# Side-chain replacements in a nanobody designed against a Nitrospira PilZ domain-containing protein

An arginine is the most distinctive residue of this site: it projects from a strand of the target and meets the nanobody through a salt bridge, hydrogen bonds and aromatic packing at once. The target is a PilZ domain-containing protein from Nitrospira, and the rest of the site consists largely of hydrophobic patches and acidic side chains. All structures and outcomes described here are computed predictions, and none has been tested by experiment.

Target sequence: MVPMAHGRNVSRVTVTADVILFSILTRESAEGTLVDISRKGVRLTTDQSFRRDQKLALNLTLPWDKPPIDVLLAAVKWARGNQIGVEFIDLEEDNQVLLNTFLQSCGKL

Starting nanobody sequence: QVQLQESGGGLVQAGGSLRLSCAASGTTSSINVRGWYRQAPGKEREFVATITRGGISNYADSVKGRFTISRDNAKNTVYLQMNSLKPEDTAVYYCAVTDLGRLWFGRYKDYWGQGTQVTVSS

Predicted complex (target, then binder):
Amino acid sequence: MVPMAHGRNVSRVTVTADVILFSILTRESAEGTLVDISRKGVRLTTDQSFRRDQKLALNLTLPWDKPPIDVLLAAVKWARGNQIGVEFIDLEEDNQVLLNTFLQSCGKL
Amino acid sequence: QVQLQESGGGLVQAGGSLRLSCAASGTTSSINVRGWYRQAPGKEREFVATITRGGISNYADSVKGRFTISRDNAKNTVYLQMNSLKPEDTAVYYCAVTDLGRLWFGRYKDYWGQGTQVTVSS
């Protein structure tokens, strides 16, 4: 087994995908586009404004033939221009398994 | 189709406690996030607390340390334990649920209870 370069297989995968963001605070939804994803979070673009530490739920429609991934709770870690970084707080086991499988399939490219 | 039934509101003196309950029935298997929101007269509805299906809670700053959200999965019920109540906690409290599986079609349905009045007298 050859160790992967730091930050490749265990960090982020570049992927374009639809994201629905749901504000726990206001119960309003917004749309975004994924830029990259890891097992711990996402970077995405959106036309809506978000604040650091704002709590969200996410629905991720990844480019494969499986159901969208639900993130029950996440927090905005940074916002810069039209991009935000979001960290997962509650990603249930079944969805974590799906995400890990997706990341593995992309890492083998 | 989810039905929500709230209970436990009432009149209490400042410093007192109340426990609100919200029982869910109907097609409940898709409920991912459950929460409490409140609306005082002349104000917009505001977030109070949420709890995920996995048990992770989140609170508004104004209630942290005084309110505790919890759940009983066997009864499909969530609770809001409200301690050290203040007159500014006076509001109608609403239970709400979220079905994340419907968000991606733009068909999110807003499931709310009818509300329960909490009045905190000084």

Numbering is sequential along each chain and follows no antibody scheme. In the starting complex, the target's arginine, Arg27, pairs with binder Asp110, lies against binder Tyr37 and Trp112, and hydrogen-bonds to binder Tyr37, Thr98, Tyr108 and the Val97 backbone. The binder's CDR3 loop also covers target Ile20 and Phe22, its framework covers target Ile24 and Leu25, and its CDR2 loop faces target Asp90 and Glu92. Each variant is made from, and compared with, the best design so far, called the parent.

## Gly54 to Arg

The Gly54 to Arg variant is predicted to bind the target far less tightly than the parent. In CDR2, the glycine only grazes target Asp90 and Glu92, and with arginine the binder can no longer be placed reliably. A positive charge would seem to suit these acidic neighbours, so the loop may need glycine's small size or backbone freedom. The parent is retained.

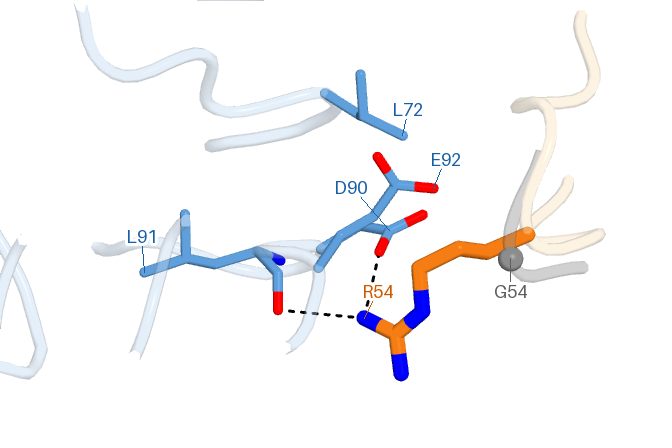
Binder Gly54 to Arg near target Leu72, Asp90, Leu91 and Glu92, with the old residue in gray, the new side chain in orange and target residues in blue. Throughout, dashed lines are the polar contacts of just the one model drawn; the discussion ignores those that don't recur across predictions.

## Asp110 to Tyr

For the Asp110 to Tyr variant, the computed strength of binding shrinks sharply. The CDR3 aspartate forms the salt bridge with target Arg27, whereas the variant has no dependable binding geometry. Tyrosine is neutral and much larger, and probably cannot stand in for a compact counter-charge. The replacement is dropped.

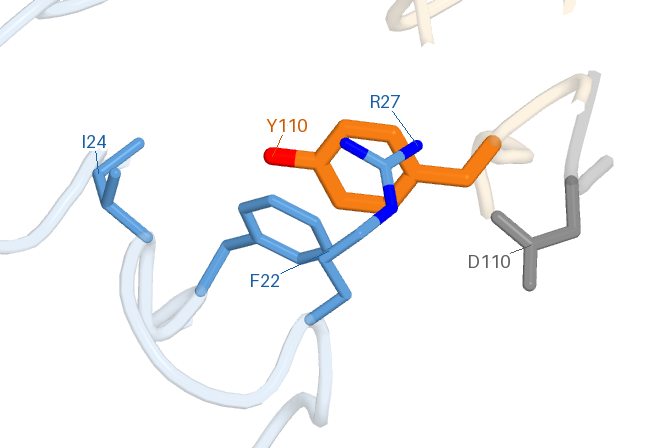
Binder Asp110 to Tyr, with the variant laid onto the parent's pose beside target Phe22, Ile24 and Arg27.

## Arg53 to Tyr

Against the target, Arg53 to Tyr makes for a much worse predicted binder. This CDR2 arginine pairs with target Glu92, and once it is replaced the arrangement of the complex becomes uncertain. Loss of the charge pair is the likeliest cause, since a phenol offers neither the positive charge nor the flexible reach. Arg53 stays.

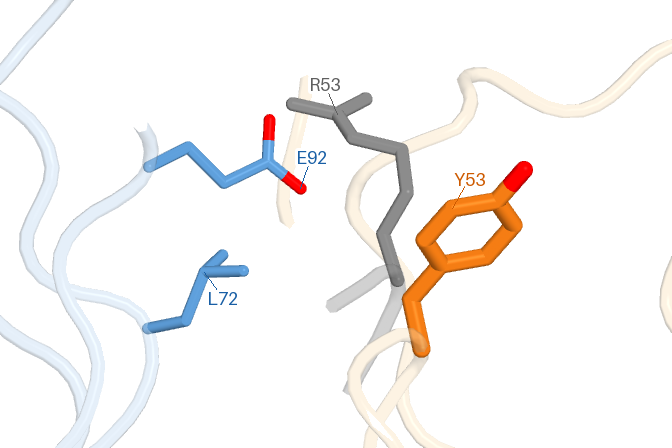
Binder Arg53 to Tyr beside target Leu72 and Glu92.

## Ile56 to Val and Tyr108 to Phe

If the binder undergoes Ile56 to Val and Tyr108 to Phe, its complex with the target is expected to form more readily. In CDR2, valine rests against target Asp90 as isoleucine does. In CDR3, removing the hydroxyl at position 108 ends a hydrogen bond to target Arg27, but the ring keeps target Phe22 and now reaches target Ile20 and Asn59. Binder Arg107 also meets target Ser29, while binder Leu103 leaves Phe22.

The less polar ring may sit better on this largely hydrophobic patch, although neither replacement is tested alone. Both are carried forward in the new parent.

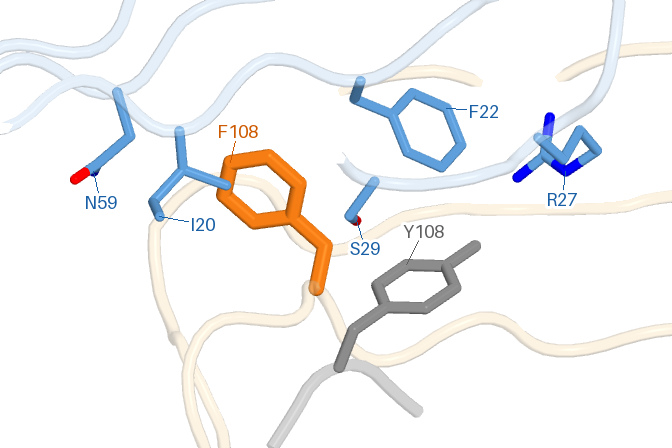
Binder Tyr108 to Phe among target Ile20, Phe22, Arg27, Ser29 and Asn59.

## Ala96 to Phe

With Ala96 to Phe, the modelled interaction is severely undermined. Either side chain, at the base of CDR3, touches target Arg27, but with phenylalanine that arginine loses its hydrogen bonds to binder Tyr37 and the Val97 backbone. Binder Arg107 also parts from target Ser29. The ring probably crowds Arg27 away from its polar partners, and the parent keeps alanine.

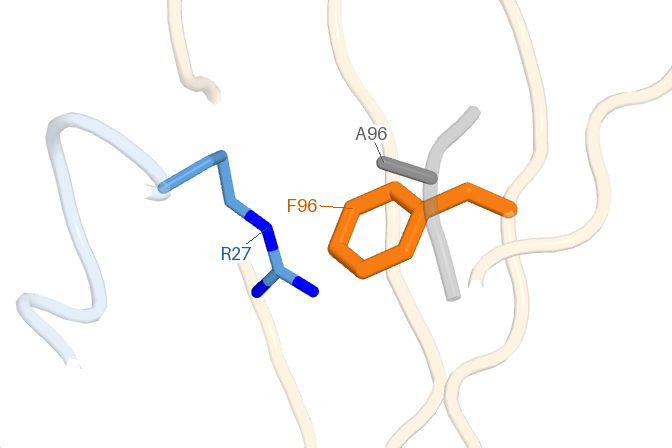
Binder Ala96 to Phe next to target Arg27.

## Arg53 to His

Arg53 to His greatly weakens predicted binding. Histidine still touches target Glu92 but makes no salt bridge, as befits a shorter, mostly neutral side chain. In CDR1, Asn32 leaves target Leu72 while Ile31 meets target Asp70 and Leu72. Farther away, binder Ala96 and Val97 lose their contacts with target Arg27, which suggests that the charge pair helps to seat the whole binder. The parent is unchanged.

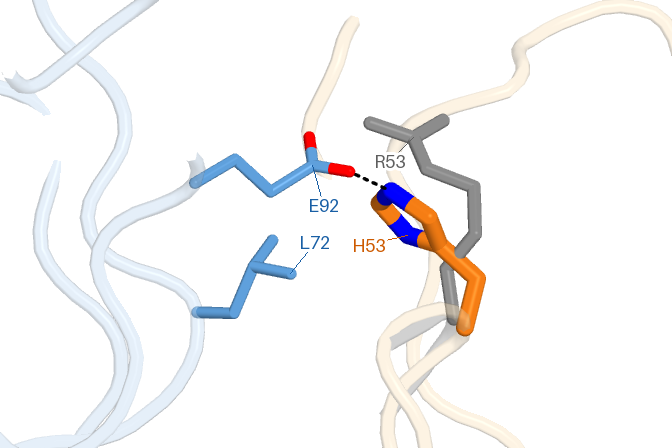
Binder Arg53 to His with target Leu72 and Glu92.

## Asp110 to Lys

The complex between the target and the Asp110 to Lys variant is predicted to be far less tight than the parent's. The aspartate that pairs with target Arg27 is gone, and no trustworthy placement emerges. Lysine would be likely to repel the arginine, but neutral tyrosine also fares badly here, so the missing carboxylate is the simplest shared explanation. Asp110 is kept.

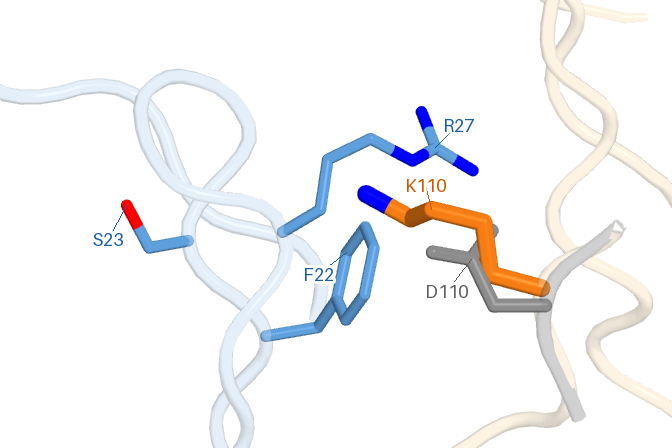
Binder Asp110 to Lys, with the variant superimposed on the parent's pose near target Phe22, Ser23 and Arg27.

## Asn32 to Thr and Arg53 to Val

For the variant with Asn32 to Thr and Arg53 to Val, predicted binding strength falls steeply. Binder Asn32 lies against target Leu72, whereas threonine finds no lasting partner. Valine only brushes target Leu72 and Glu92, and the salt bridge disappears. Binder Ile31 gains target Asp70, but binder Ala96 and Val97 again release target Arg27, and binder Arg107 leaves target Ser29.

The pattern resembles that of Arg53 to His, though Thr32 may share responsibility. Neither replacement is kept.

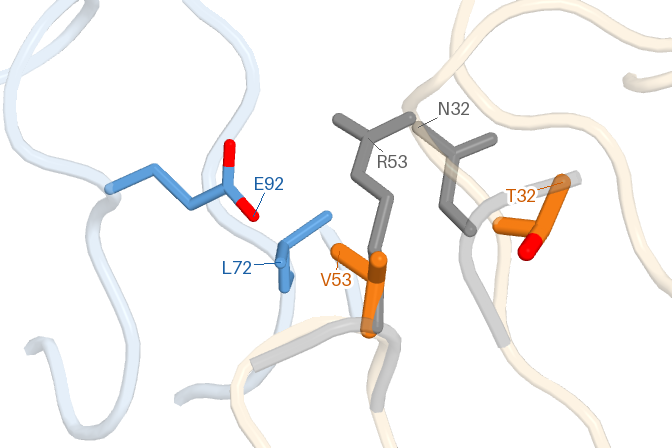
Binder Arg53 to Val and Asn32 to Thr near target Leu72 and Glu92.

## Val56 to His

Val56 to His makes for a worse binder in the prediction. Histidine preserves the contact with target Asp90, adds a hydrogen bond to it and reaches target Ile89, while binder Arg107 loses target Ser29. These contacts do not readily explain the decline. Valine remains.

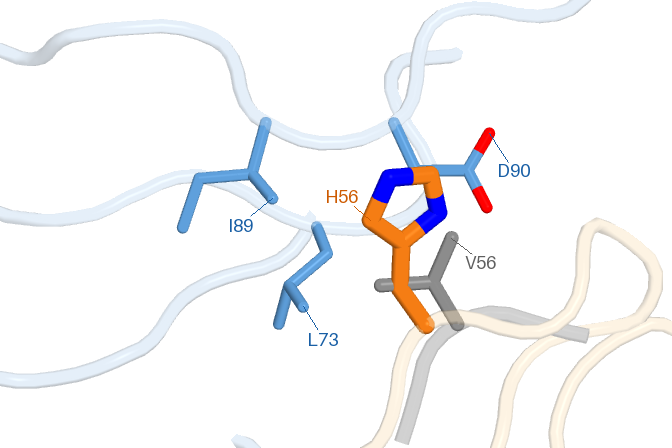
Binder Val56 to His beside target Leu73, Ile89 and Asp90.

## Thr52 to Lys and Asp110 to Trp

With Thr52 to Lys and Asp110 to Trp, the complex is expected to form far less readily. In the parent, Thr52 of CDR2 fits against target Leu72 and Asp90 and hydrogen-bonds to the latter, while binder Asp110 pairs with target Arg27. The variant's position on the target is unresolved. Earlier replacements suggest that losing Asp110 could suffice, so the effect of the lysine is unknown. Both are discarded.

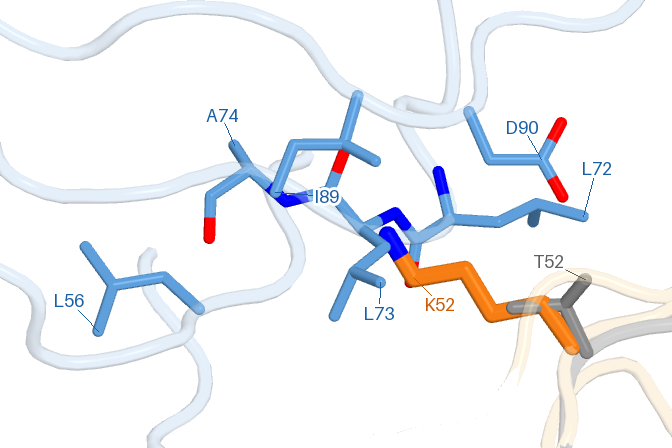
Binder Thr52 to Lys, with the variant laid onto the parent's pose near target Leu72, Leu73, Ile89 and Asp90.

## Gly101 to Val

After Gly101 to Val, the modelled interaction is essentially undisturbed. Both residues only skim target Asp70, so this part of CDR3 appears to have room for a side chain without profiting from it. Binder Arg107 loses target Ser29, which suggests that this contact matters little. The parent keeps glycine.

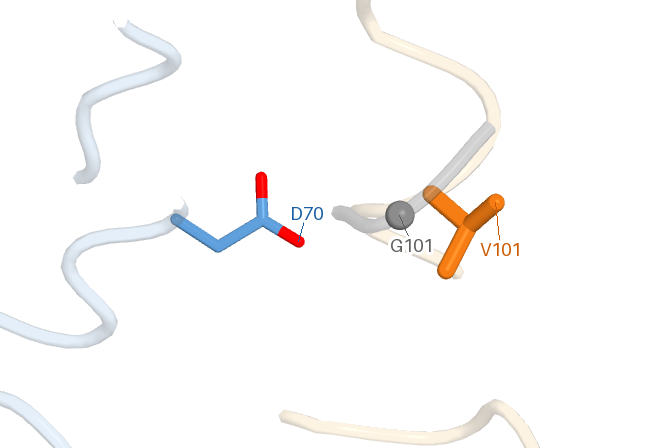
Binder Gly101 to Val near target Asp70.

## Leu100 to Val

Leu100 to Val improves predicted binding. In the parent, this CDR3 leucine lies on target Ala57 and Leu72. Valine holds both, touches target Asp70 and forms a backbone hydrogen bond to target Asn59, although binder Thr98 loses its hydrogen bond to target Arg27. The shorter hydrophobic side chain may let the loop's backbone approach the target strand more closely. This variant becomes the parent.

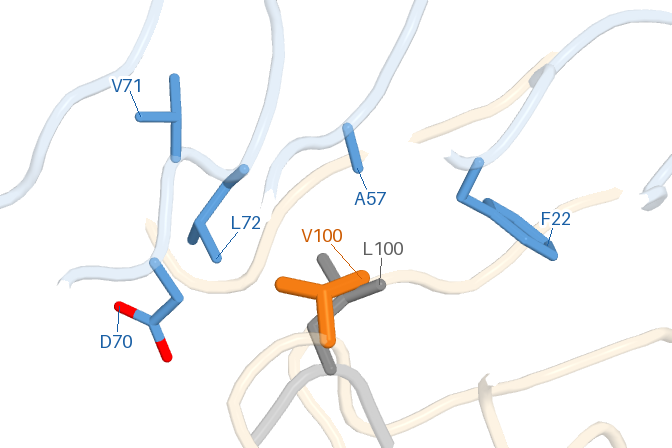
Binder Leu100 to Val among target Phe22, Ala57, Asp70, Val71 and Leu72.

## Thr52 to Pro and Val100 to Tyr

The variant with Thr52 to Pro and Val100 to Tyr is computed to bind far less tightly than the parent. Its docking is too uncertain for contacts to be assigned. Proline lacks the hydroxyl that threonine can offer target Asp90 and constrains the CDR2 backbone, while tyrosine may be too large for valine's place by target Ala57 and Leu72. Either or both could be responsible, and neither is carried forward.

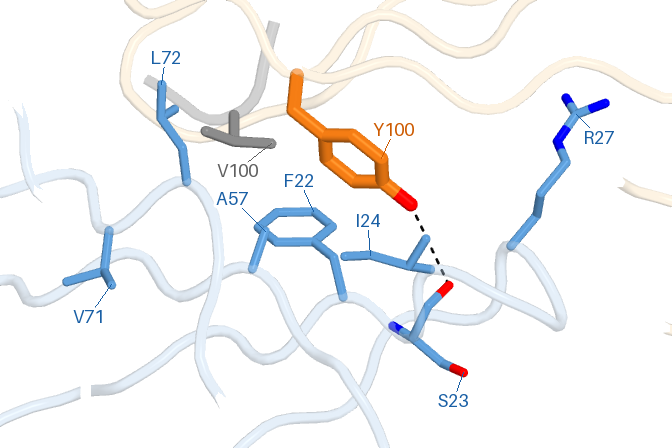
Binder Val100 to Tyr with target residues including Phe22, Ile24, Arg27, Ala57 and Leu72.

## Asn32 to Lys

For the Asn32 to Lys variant, the predicted strength of binding grows. Lysine keeps this CDR1 position in contact with target Leu72 and adds a salt bridge to target Asp70. Binder Val33 now touches Leu72 as binder Val100 leaves it, and binder Thr98 regains its hydrogen bond to target Arg27. Lysine plausibly suits this mixed surface because its hydrocarbon stem can lie along the leucine while its amine reaches the acid. The variant is the new parent.

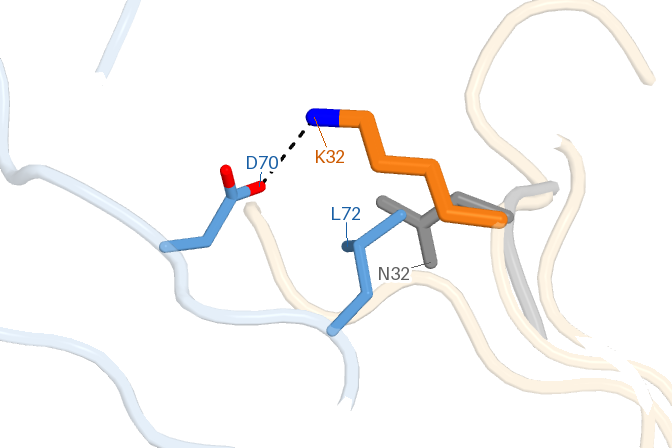
Binder Asn32 to Lys beside target Asp70 and Leu72.

## Thr98 to Leu

Against the target, Thr98 to Leu makes for a worse modelled binder. The CDR3 threonine touches target Phe22 and hydrogen-bonds to target Arg27. Leucine spreads over target Phe22, Ile24 and Arg27 but cannot make that bond. Binder Tyr37 also loses its hydrogen bond to Arg27, binder Ala96 its contact with that arginine, and binder Val100 its backbone bond to target Asn59. Broader hydrophobic contact apparently does not repay the disturbed polar network, and threonine is retained.

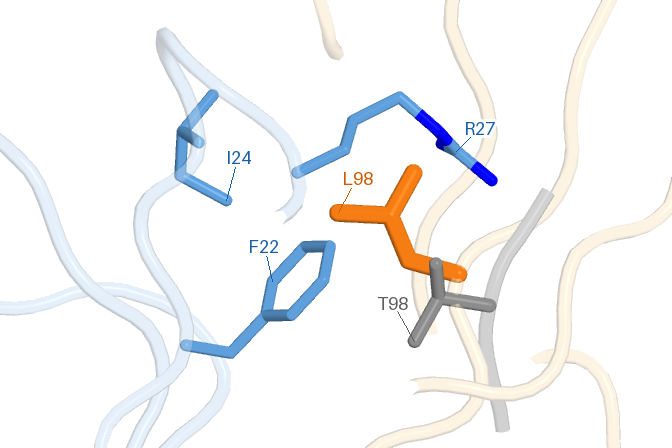
Binder Thr98 to Leu with target Phe22, Ile24 and Arg27.

## Ile31 to Leu and Arg53 to Ser

If the binder undergoes Ile31 to Leu and Arg53 to Ser, its complex is predicted to form less readily. Neither residue at CDR1 position 31 touches the target consistently. At position 53, a hydrogen bond to target Glu92 replaces the salt bridge. Binder Lys32 switches from target Asp70 to Glu92, and the parent's backbone hydrogen bond from binder Gly101 to Asp70 is lost. This variant alone cannot separate the two replacements, and both are dropped.

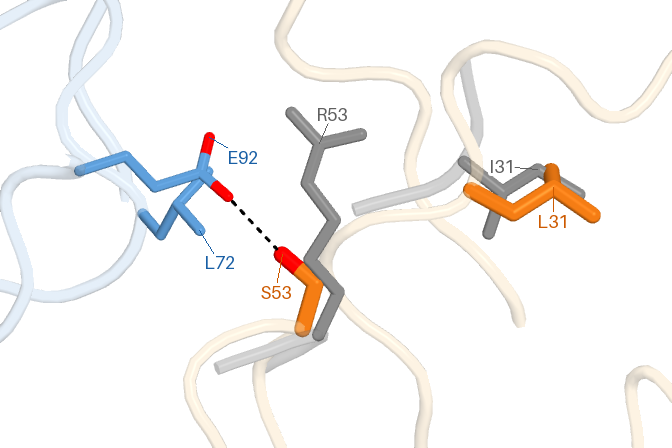
Binder Arg53 to Ser and Ile31 to Leu near target Leu72 and Glu92.

## Arg53 to Ser

Owing to Arg53 to Ser alone, the computed interaction is undermined. Serine again hydrogen-bonds to target Glu92, and binder Lys32 again abandons target Asp70 for that glutamate. Binder Val100 loses target Ala57 and Asn59, while binder Phe108 gains target Leu58.

Serine is therefore sufficient for a decline, probably because the lysine is left to serve both acids. Its partial cover of Glu92 may also explain why the cost is milder than for earlier Arg53 replacements, whose parents lack Lys32. The parent stands.

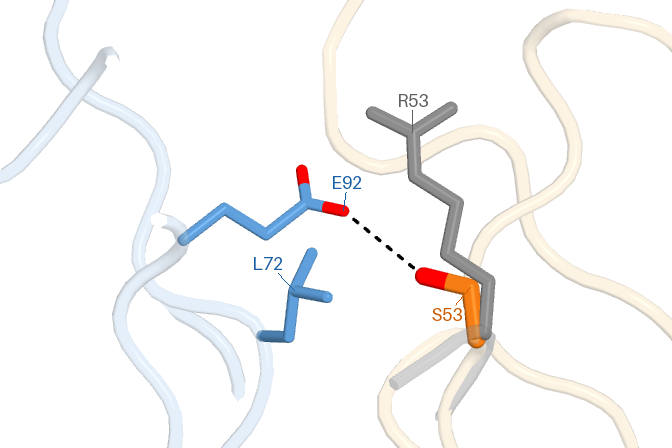
Binder Arg53 to Ser beside target Leu72 and Glu92.

## Gly106 to Tyr and Phe108 to Ile

Together, Gly106 to Tyr and Phe108 to Ile weaken predicted binding. In CDR3, Gly106 grazes target Ile20 and Ser29, and tyrosine makes no persistent contact. In this parent, binder Phe108 spans target Ile20, Leu21, Phe22 and Asn59, with a backbone hydrogen bond to target Ser29, whereas isoleucine reaches only target Phe22 and Arg27. Binder Val100 and Gly101 lose their backbone bonds to the target, and binder Val33 leaves target Leu72.

Loss of the broad, flat ring is a plausible cause, but removing the glycine could also reshape the loop. Neither replacement is adopted.

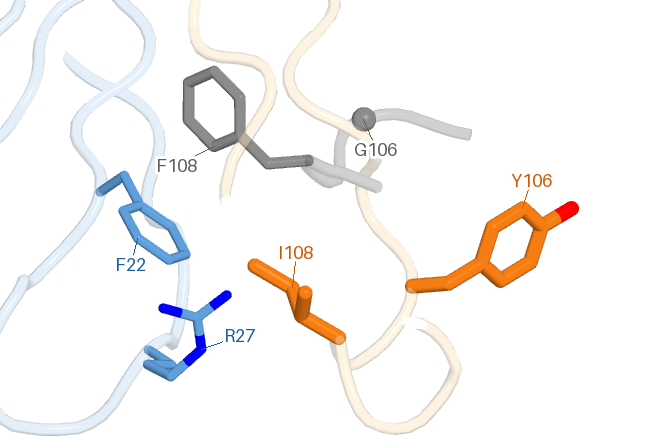
Binder Phe108 to Ile and Gly106 to Tyr, with the parent laid onto the variant's pose near target Phe22 and Arg27.

## Leu103 to Val

The Leu103 to Val variant is predicted to bind about as tightly as the parent. Either CDR3 side chain rests on target Ile20 and Asn59, so the smaller one seems adequate. Binder Val100 loses target Ala57, and binder Gly101 its backbone bond to target Asp70, at no evident cost. The parent keeps leucine.

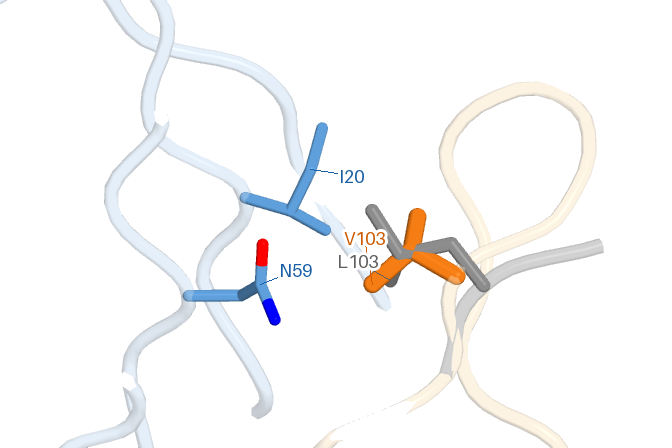
Binder Leu103 to Val next to target Ile20 and Asn59.

## Asn32 to Lys, Ile56 to Val, Leu100 to Val and Tyr108 to Phe combined

The best design overall carries these four replacements. It is predicted to be a far better binder than the starting nanobody, and its interface is modelled with confidence.

Final nanobody sequence: QVQLQESGGGLVQAGGSLRLSCAASGTTSSIKVRGWYRQAPGKEREFVATITRGGVSNYADSVKGRFTISRDNAKNTVYLQMNSLKPEDTAVYYCAVTDVGRLWFGRFKDYWGQGTQVTVSS

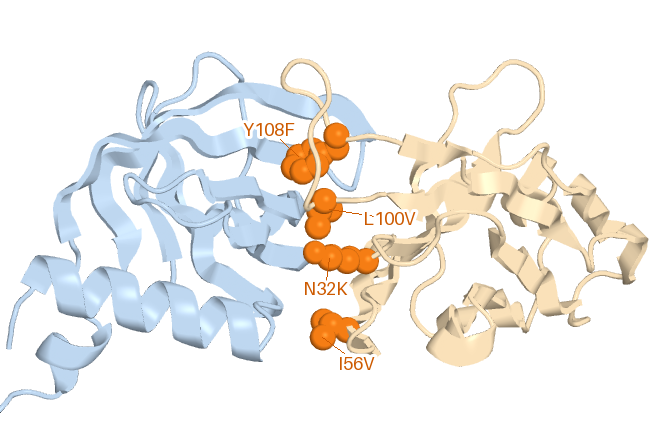
The whole final complex, with the target in pale blue, the binder in pale orange and the side chains that differ from the start as orange spheres.

## What the target wants from a binder

The predictions favor matched charges: binder Asp110 for target Arg27, binder Arg53 for target Glu92, and binder Lys32 for target Asp70. Around Arg27 they favor a close, partly polar enclosure, with a small residue at binder position 96, a hydroxyl at 98, an accessible Val97 backbone, and the framework's Tyr37 and Trp112, which are not varied here.

On the hydrophobic patches, the favored design lays Phe108 over target Ile20 and Phe22 and places a compact valine at position 100, where the backbone can reach target Asn59. Leucine and valine serve about equally at binder position 103. In CDR2, it presents the small residues Thr52, Gly54 and Val56 to the surface around target Asp90, although the case for Thr52, like that for Phe108, rests on paired replacements.

The predictions argue against removing the charge at binder position 53 or 110, and against the larger side chains tried at 54, 56, 96 and 98. A side chain that touches more of the target can still lower predicted binding, particularly when it costs the hydrogen bonds around target Arg27.